The chemical problem at this site is to cover a surface, made mostly of β-strands, on which aromatic and aliphatic side chains are interspersed with charged ones, many of them acidic. A binder has to bury the nonpolar parts while accommodating the charges next door. The target is a DUF3224 domain-containing protein from Actinomycetes, and the binder is a 67-residue helical minibinder.

Target sequence: MTPGPENAVEAAFEILDWQEETYDEPGEGPKLTRVTLTKRYSGEIEGDGVAHLLTTQGEAGAGYVASERIVGTLAGRQGSFVIQHGGLADGDLEAGTADQSTWGSVVPGSGTGDLTGLRGEAEEVQHGVLSLRYSGLS

Starting binder: GPKWFEDEFQAIILFMFLDRLRKMYKKDKKRIKKLIKEFKEKFEPMMSEYMRKFMERKIKEFLEEIN

Predicted complex (target, then binder):
């Protein structure tokens, strides 16, 4: 059952910082990195995000998984929650022609404060704009 | 509009590119600046204004690092 528009929010975000460490760089095959990044959200989500990523970076494809805690308000309700999200890119990223597939979900039970019970699915719907379809709030 | 990537992937692309430039032979600084120009021309149309500013800042830091 997909939530209707009344159970959806959009927020712009900006990546404020990207701290990357390579932890596996073999002679052949993609390198693996870990990243700590910070984001600022504005709009129907207001607040700050801190995400930790594991990335795979290769010549013929790339990917990442992320776990991100957002602290602030969602549609005026104060609290925090965690989104786990990621993506795969099939092709040469530096050529600008790779095909991406992405996903994201609120981790069940991660909501605090007025966001207790929050569930949802997240998607970046355009450059720096997060869409969250949610449920589980009173 | 142009093809776009999630901003996380745009950041991944940027730092992959800069890391490869960092490994280049130092006497090729003119080539490095040419490659940066080409990278910006390719990816700027896919970026929001804040991502373009982020990229410019990181490129400036990189050029100062290798100077």
């Amino acid at each position: 059952m997909t939530p209707g528009p009344e159970n959806a929010v959009e927020a712009a975000f900006e990546i404020l910082d990207w701290q990357e460490e390579t932890y596996d760089e073999p002679g052949e095959g993609p390198k693996l990195t870990r990243v700590t990044l910070t984001k600022r959200y504005s709009g129907e989500i207001e607040g700050d995000g801190v995400a930790h990523l594991l990335t795979t970076q290769g010549e013929a494809g790339a990917g990442y998984v992320a776990s991100e805690r957002i602290v602030g308000t969602l549609a005026g309700r104060q609290g925090s929650f965690v989104i786990q999200h990621g993506g795969l890119a099939d092709g040469d990223l530096e050529a600008g022609t790779a095909d991406q597939s992405t996903w994201g979900s609120v981790v069940p039970g991660s909501g605090t404060g007025d966001l207790t019970g929050l569930r949802g699915e997240a998607e970046e719907v355009q450059h720096g704009v997060l869409s969250l379809r949610y449920s589980g709030l009173s | 509009g142009p093809k776009w990537f999630e901003d996380e992937f745009q950041a991944i692309i940027l730092f992959m590119f800069l890391d490869r430039l960092r490994k280049m032979y130092k006497k090729d600084k003119k080539r490095i600046k040419k490659l940066i120009k080409e990278f910006k021309e390719k990816f700027e149309p896919m970026m929001s204004e804040y991502m373009r500013k982020f990229m410019e800042r990181k490129i400036k830091e990189f050029l100062e690092e290798i100077n």

Every structure and binding effect here is a computer prediction, and none is a measurement. Each design is made from, and compared with, the best one so far, called the reference. At first that is the starting binder.

## Design 1: D19E and F54D

D19E and F54D together likely make a far poorer binder than the reference. In helix 1, E19 keeps the salt bridge to target K31 and stays near the like charge of target E25. In helix 3, F54 rests against target I15, whereas D54 finds no lasting partner. Replacing that hydrophobic contact with a carboxylate is the more plausible cause, though the pair cannot prove it.

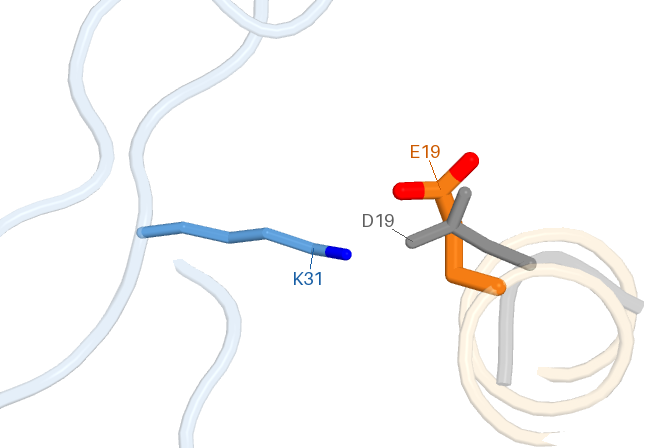
D19E beside target K31, with the old side chain gray, the new one orange and target residues blue. Each close-up shows one of several predicted models, with close polar atoms joined by dashes; the description keeps to bonds found in a majority of the models.

## Design 2: F54Y

The F54Y variant shows greatly reduced predicted binding. Y54 gives up target I15 and only grazes target W18, while binder Y50 loses its hydrogen bond to the I15 backbone. Tyrosine adds just a hydroxyl, so this spot seems to suit a wholly nonpolar side chain, which also fits the aspartate result.

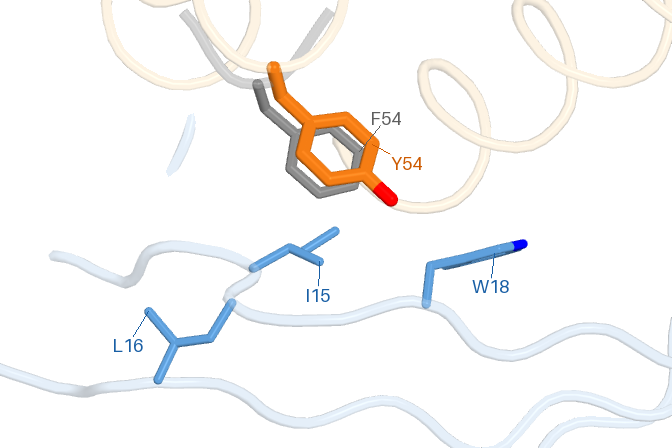
F54Y with target I15, L16 and W18.

## Design 3: F9M

Predicted binding after F9M remains comparable. F9, in helix 1, lies across target A62, G63, Y64, G87, L88, A89 and L93, where small residues leave room for a ring. M9 retains A62, Y64, L88 and A89, and binder M16 picks up L93. A flexible hydrophobe apparently covers enough of the patch, but with no gain it is not kept.

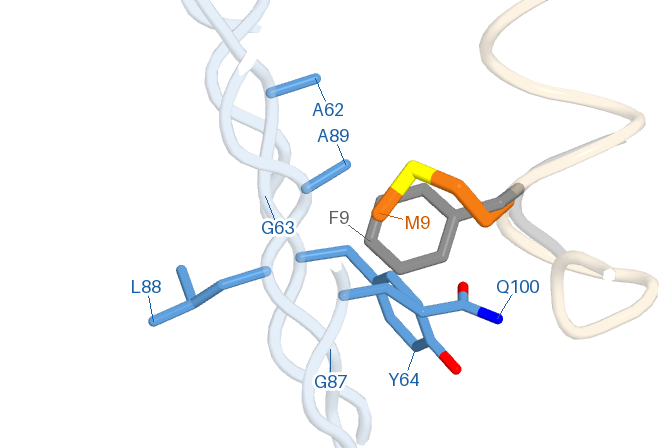
F9M with target A62, G63, Y64, G87, L88, A89 and Q100.

## Design 4: F5Q and I12S

With F5Q and I12S, the complex is expected to be far less stable. F5, in the N-terminal loop, contacts target L93, G96, A98 and Q100, while I12, in helix 1, contacts target W18, T55, Q57 and Y64. The variant cannot be placed reliably, so its new contacts are unknown. Both mutations make a hydrophobic contact residue polar, and either could be responsible.

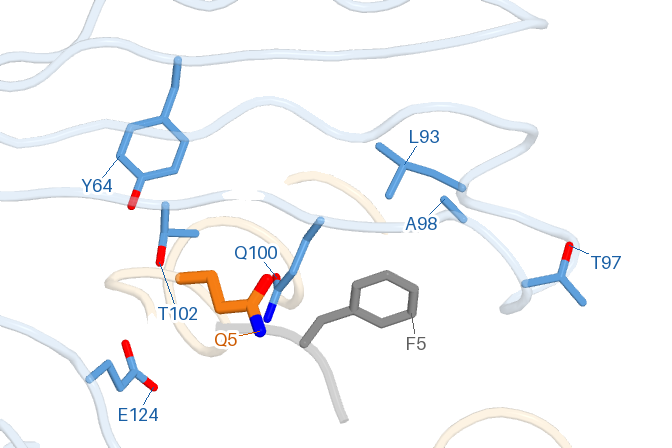
F5Q, with the variant laid onto the earlier design's pose, near target L93, T97, A98 and Q100.

## Design 5: F5H and K23V

Once F5H and K23V are in the sequence, predicted affinity is lower. H5 leaves the phenylalanine's patch and merely brushes target E124, and its binder neighbour W4 loses target E124 and V125. In helix 1, V23 cannot make the salt bridge that K23 forms with target E25. The more polar ring may unsettle the loop, but the lost charge pair could matter too.

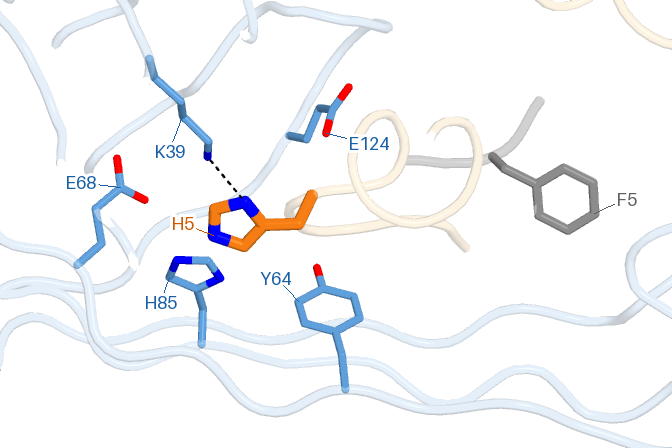
F5H, with the old binder laid onto the new pose, near target K39, Y64, E68, H85 and E124.

## Design 6: K3F

The binder bearing K3F is predicted to engage the target about as tightly as the reference does. K3, in the loop, touches target T97, hydrogen-bonds to the A98 backbone and pairs with D99. F3 holds none of these, which suggests that these probably exposed interactions contribute little. The reference stays.

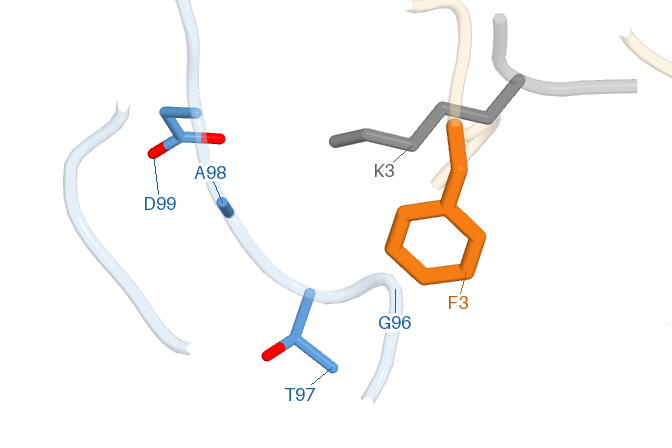
K3F with target G96, T97, A98 and D99.

## Design 7: I12W

I12W likely makes a far poorer binder than the reference. The isoleucine sits among target W18, T55, Q57 and Y64, and with tryptophan there is no dependable binding arrangement. The indole is probably too bulky for this space, so being hydrophobic is not enough.

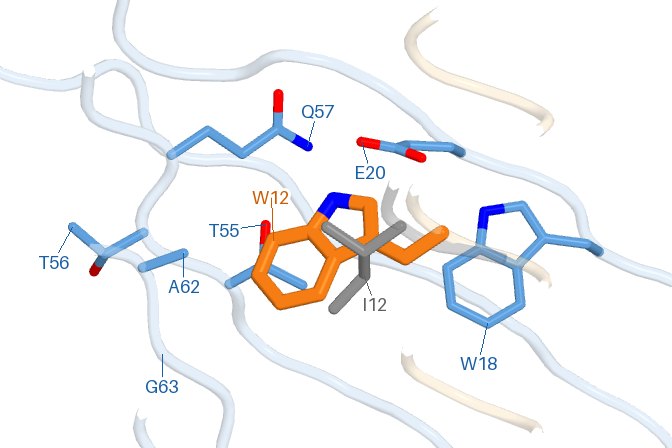
I12W with target W18, E20, T55, Q57 and A62.

## Design 8: F5M and E8R

The F5M and E8R variant shows reduced predicted binding. M5 only skims target L93, G96, Q100 and H127. At the start of helix 1, E8 pairs with target K39 but lies near the acidic E68 and E124. R8 reverses this, pairing with E124 and approaching the positive K39, while also reaching target W18, L37 and H85. Those additions do not save the design, and looser loop packing or the charge reversal could explain the loss.

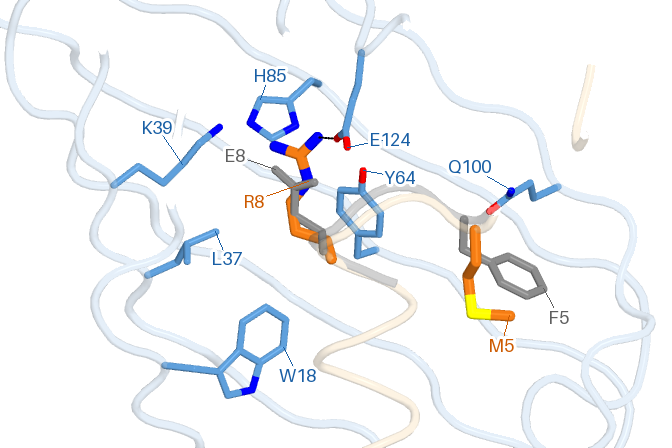
E8R and F5M with target W18, L37, K39, Y64, H85, Q100 and E124.

## Design 9: M16Q and Y50R

Predicted binding after M16Q and Y50R remains comparable. In helix 1, Q16 touches target Q57 just as methionine does. In helix 3, R50 keeps the tyrosine's contact with target E14 but loses I15, including the backbone hydrogen bond. Binder R57 gains a hydrogen bond to the target L16 backbone, while binder W4 loses contacts. Gains and losses may cancel, and the pair is not kept.

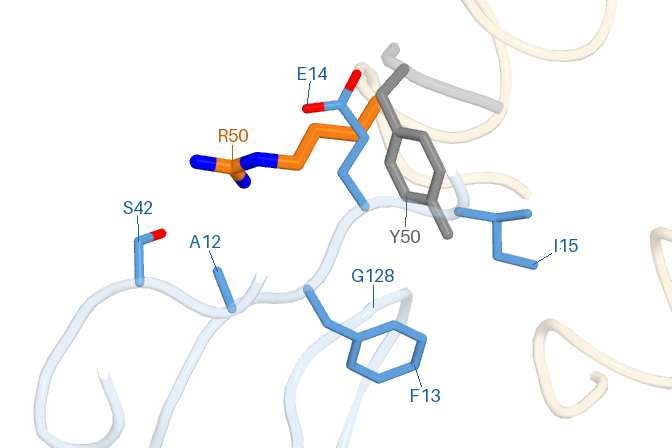
Y50R with target A12, F13, E14 and I15.

## Design 10: D7A and Y50R

With D7A and Y50R, the complex is expected to be more stable. D7, in helix 1, holds a carboxylate close to target E124. A7 removes that charge and keeps both the contact with target F13 and the backbone hydrogen bond to E124, although the bond to the target G128 backbone goes. R50 again lies against the acidic target E14.

Relief of repulsion is a reasonable explanation, especially as Y50R brings no gain alongside M16Q. Still, neither mutation is tested alone. Both are carried forward in the new reference.

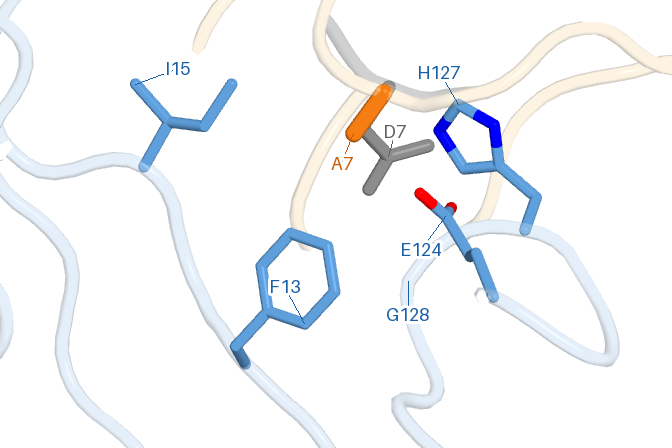
D7A with target F13, I15, E124, H127 and G128.

## Design 11: Q10N

Once Q10N is in the sequence, predicted affinity is essentially unchanged. Q10, in helix 1, touches target H127, and the shorter asparagine no longer does so consistently. That contact looks dispensable, and the reference stays.

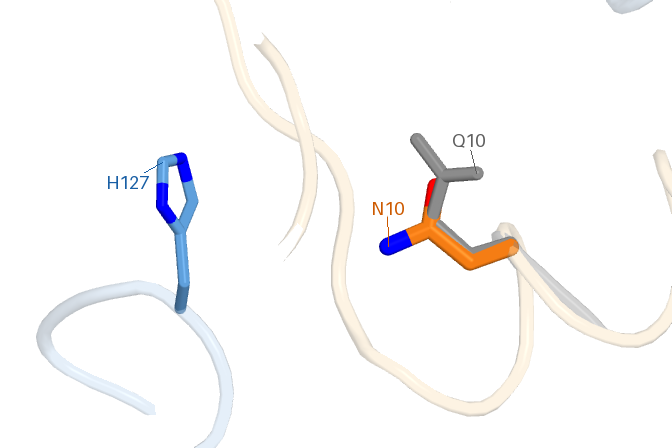
Q10N beside target H127.

## Design 12: E6P and M16Q

The binder bearing E6P and M16Q is predicted to hold the target about as tightly as the reference does. E6, in the loop, hydrogen-bonds to target Y64 and, through its backbone, to Q100, but sits close to the acidic E124. P6 touches target Q100 and T102 and sheds the charge along with both bonds. Q16 hydrogen-bonds to target Q57, and binder P2 replaces K3 against target T97 and A98. These trades may offset one another, and neither mutation is kept.

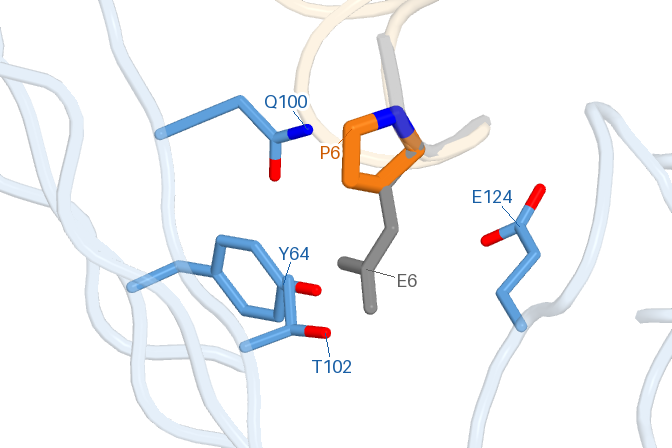
E6P with target Y64, Q100, T102 and E124.

## Design 13: E6S

E6S likely makes a better binder than the reference. Serine removes the negative charge near target E124 while preserving the hydrogen bonds to target Y64 and Q100. Binder E8 also gains a hydrogen bond to Y64. The comparison with proline suggests that the benefit comes from losing the repulsion while keeping the polar network. This design becomes the reference.

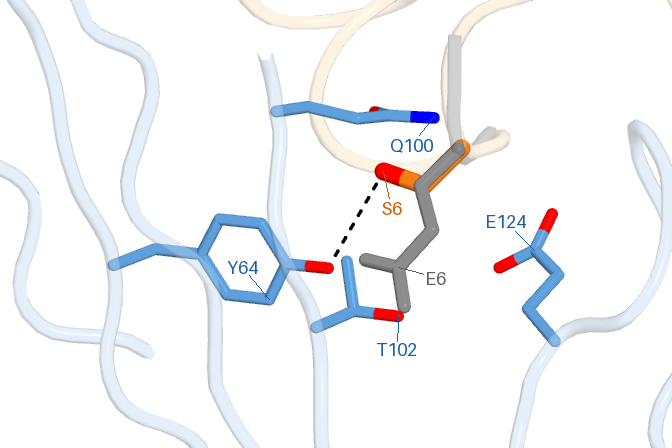
E6S with target Y64, Q100, T102 and E124.

## Design 14: I12L

The I12L variant shows about the same predicted binding. Leucine keeps target W18, T55 and Q57 and lets go of Y64. Given the tryptophan result, matching the volume seems to matter more than the exact branching. I12 is retained.

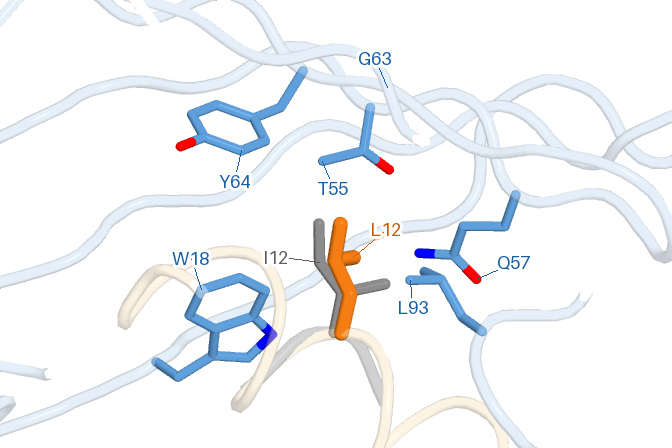
I12L with target W18, T55, Q57 and Y64.

## Design 15: W4R and E8F

Predicted binding after W4R and E8F deteriorates. W4, in the loop, spreads over target E124, V125, Q126 and H127. Of these R4 keeps only H127, though the backbone hydrogen bond to target Q100 survives. F8 reaches target I15, L37, L53 and H85, but the salt bridge to K39 disappears, as do the hydrogen bonds from binder positions 6 and 8 to target Y64. The new packing apparently cannot offset these losses, which cannot be apportioned between the mutations.

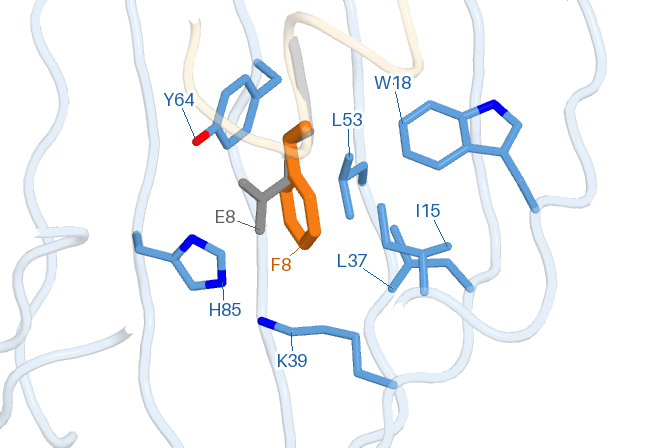
E8F with target I15, W18, L37, K39, L53, Y64 and H85.

## Design 16: R20V

With R20V, the complex is expected to be about as stable as before. R20, in helix 1, forms a salt bridge with target E94, which valine hardly reaches. The pair may add little because water competes for both charges. The reference stays.

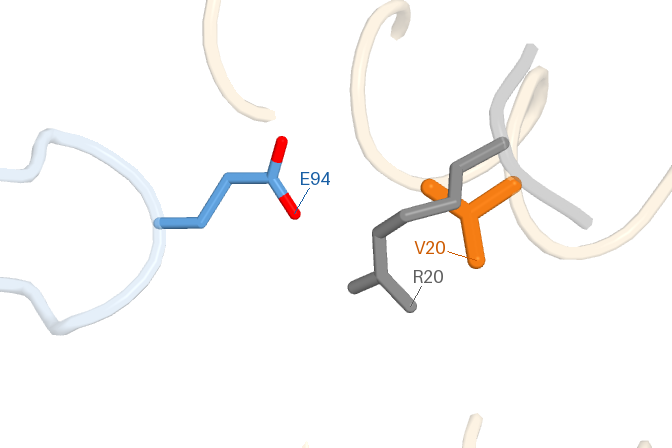
R20V beside target E94.

## Design 17: F9G and R57E

Once F9G and R57E are in the sequence, predicted affinity is much lower. G9 vacates the phenylalanine's broad patch, leaving only faint contact with target Y64 and Q100, and binder F5 loses target L93. In helix 3, R57 only brushes target L16, and E57 has no lasting contact. Losing the ring is the likelier cause, particularly since glycine also tends to destabilize helices, but the charge reversal may contribute.

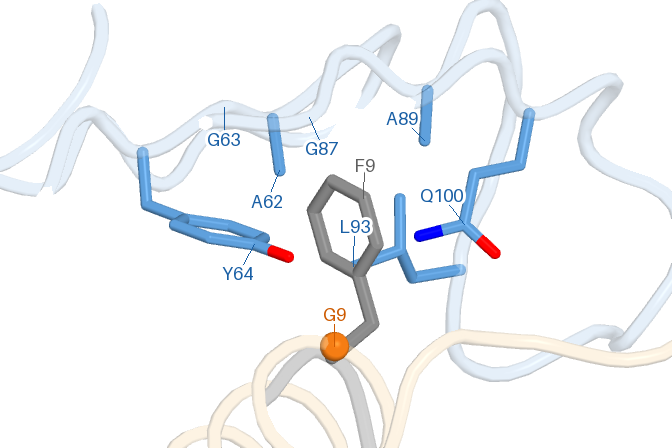
F9G with target A62, G63, Y64, G87, A89, L93 and Q100.

## What this target wants

The best overall is design 13, which carries E6S, D7A and Y50R. It is predicted to bind better than the starting binder, with a confidently modelled interface.

Final binder: GPKWFSAEFQAIILFMFLDRLRKMYKKDKKRIKKLIKEFKEKFEPMMSERMRKFMERKIKEFLEEIN

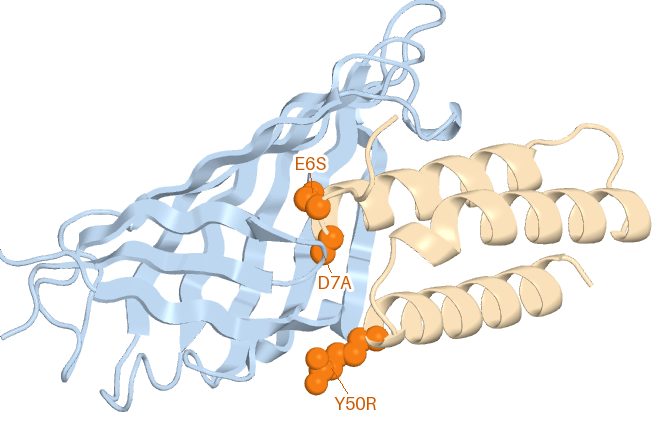
The final complex, with the target pale blue, the binder pale orange and the side chains that differ from the start as orange spheres.

The predictions favor well-fitted hydrophobic side chains on the binder. Position 9 suits phenylalanine or methionine over the patch around target Y64 and A89. Position 12 suits isoleucine or leucine beside target W18, and position 54 suits phenylalanine against target I15. W4 and F5 also look worth keeping in the loop, although that evidence comes only from paired mutations.

Near target E124, the predictions favor small, uncharged residues: serine at binder position 6, which keeps the hydrogen bonds, and probably alanine at 7. Arginine at 50 complements target E14 with a salt bridge in the final model, but its own contribution is unresolved. Acids are not uniformly unwelcome, since binder E8 pairs with target K39 and both designs that replace it, each with a second mutation, fare worse.

Binder positions 3, 10 and 20, and probably 16, tolerate the changes tried. The predictions argue against excess bulk at 12, polar groups at 54, stripping the side chain from 9, and placing a carboxylate beside target E124 without a positive partner.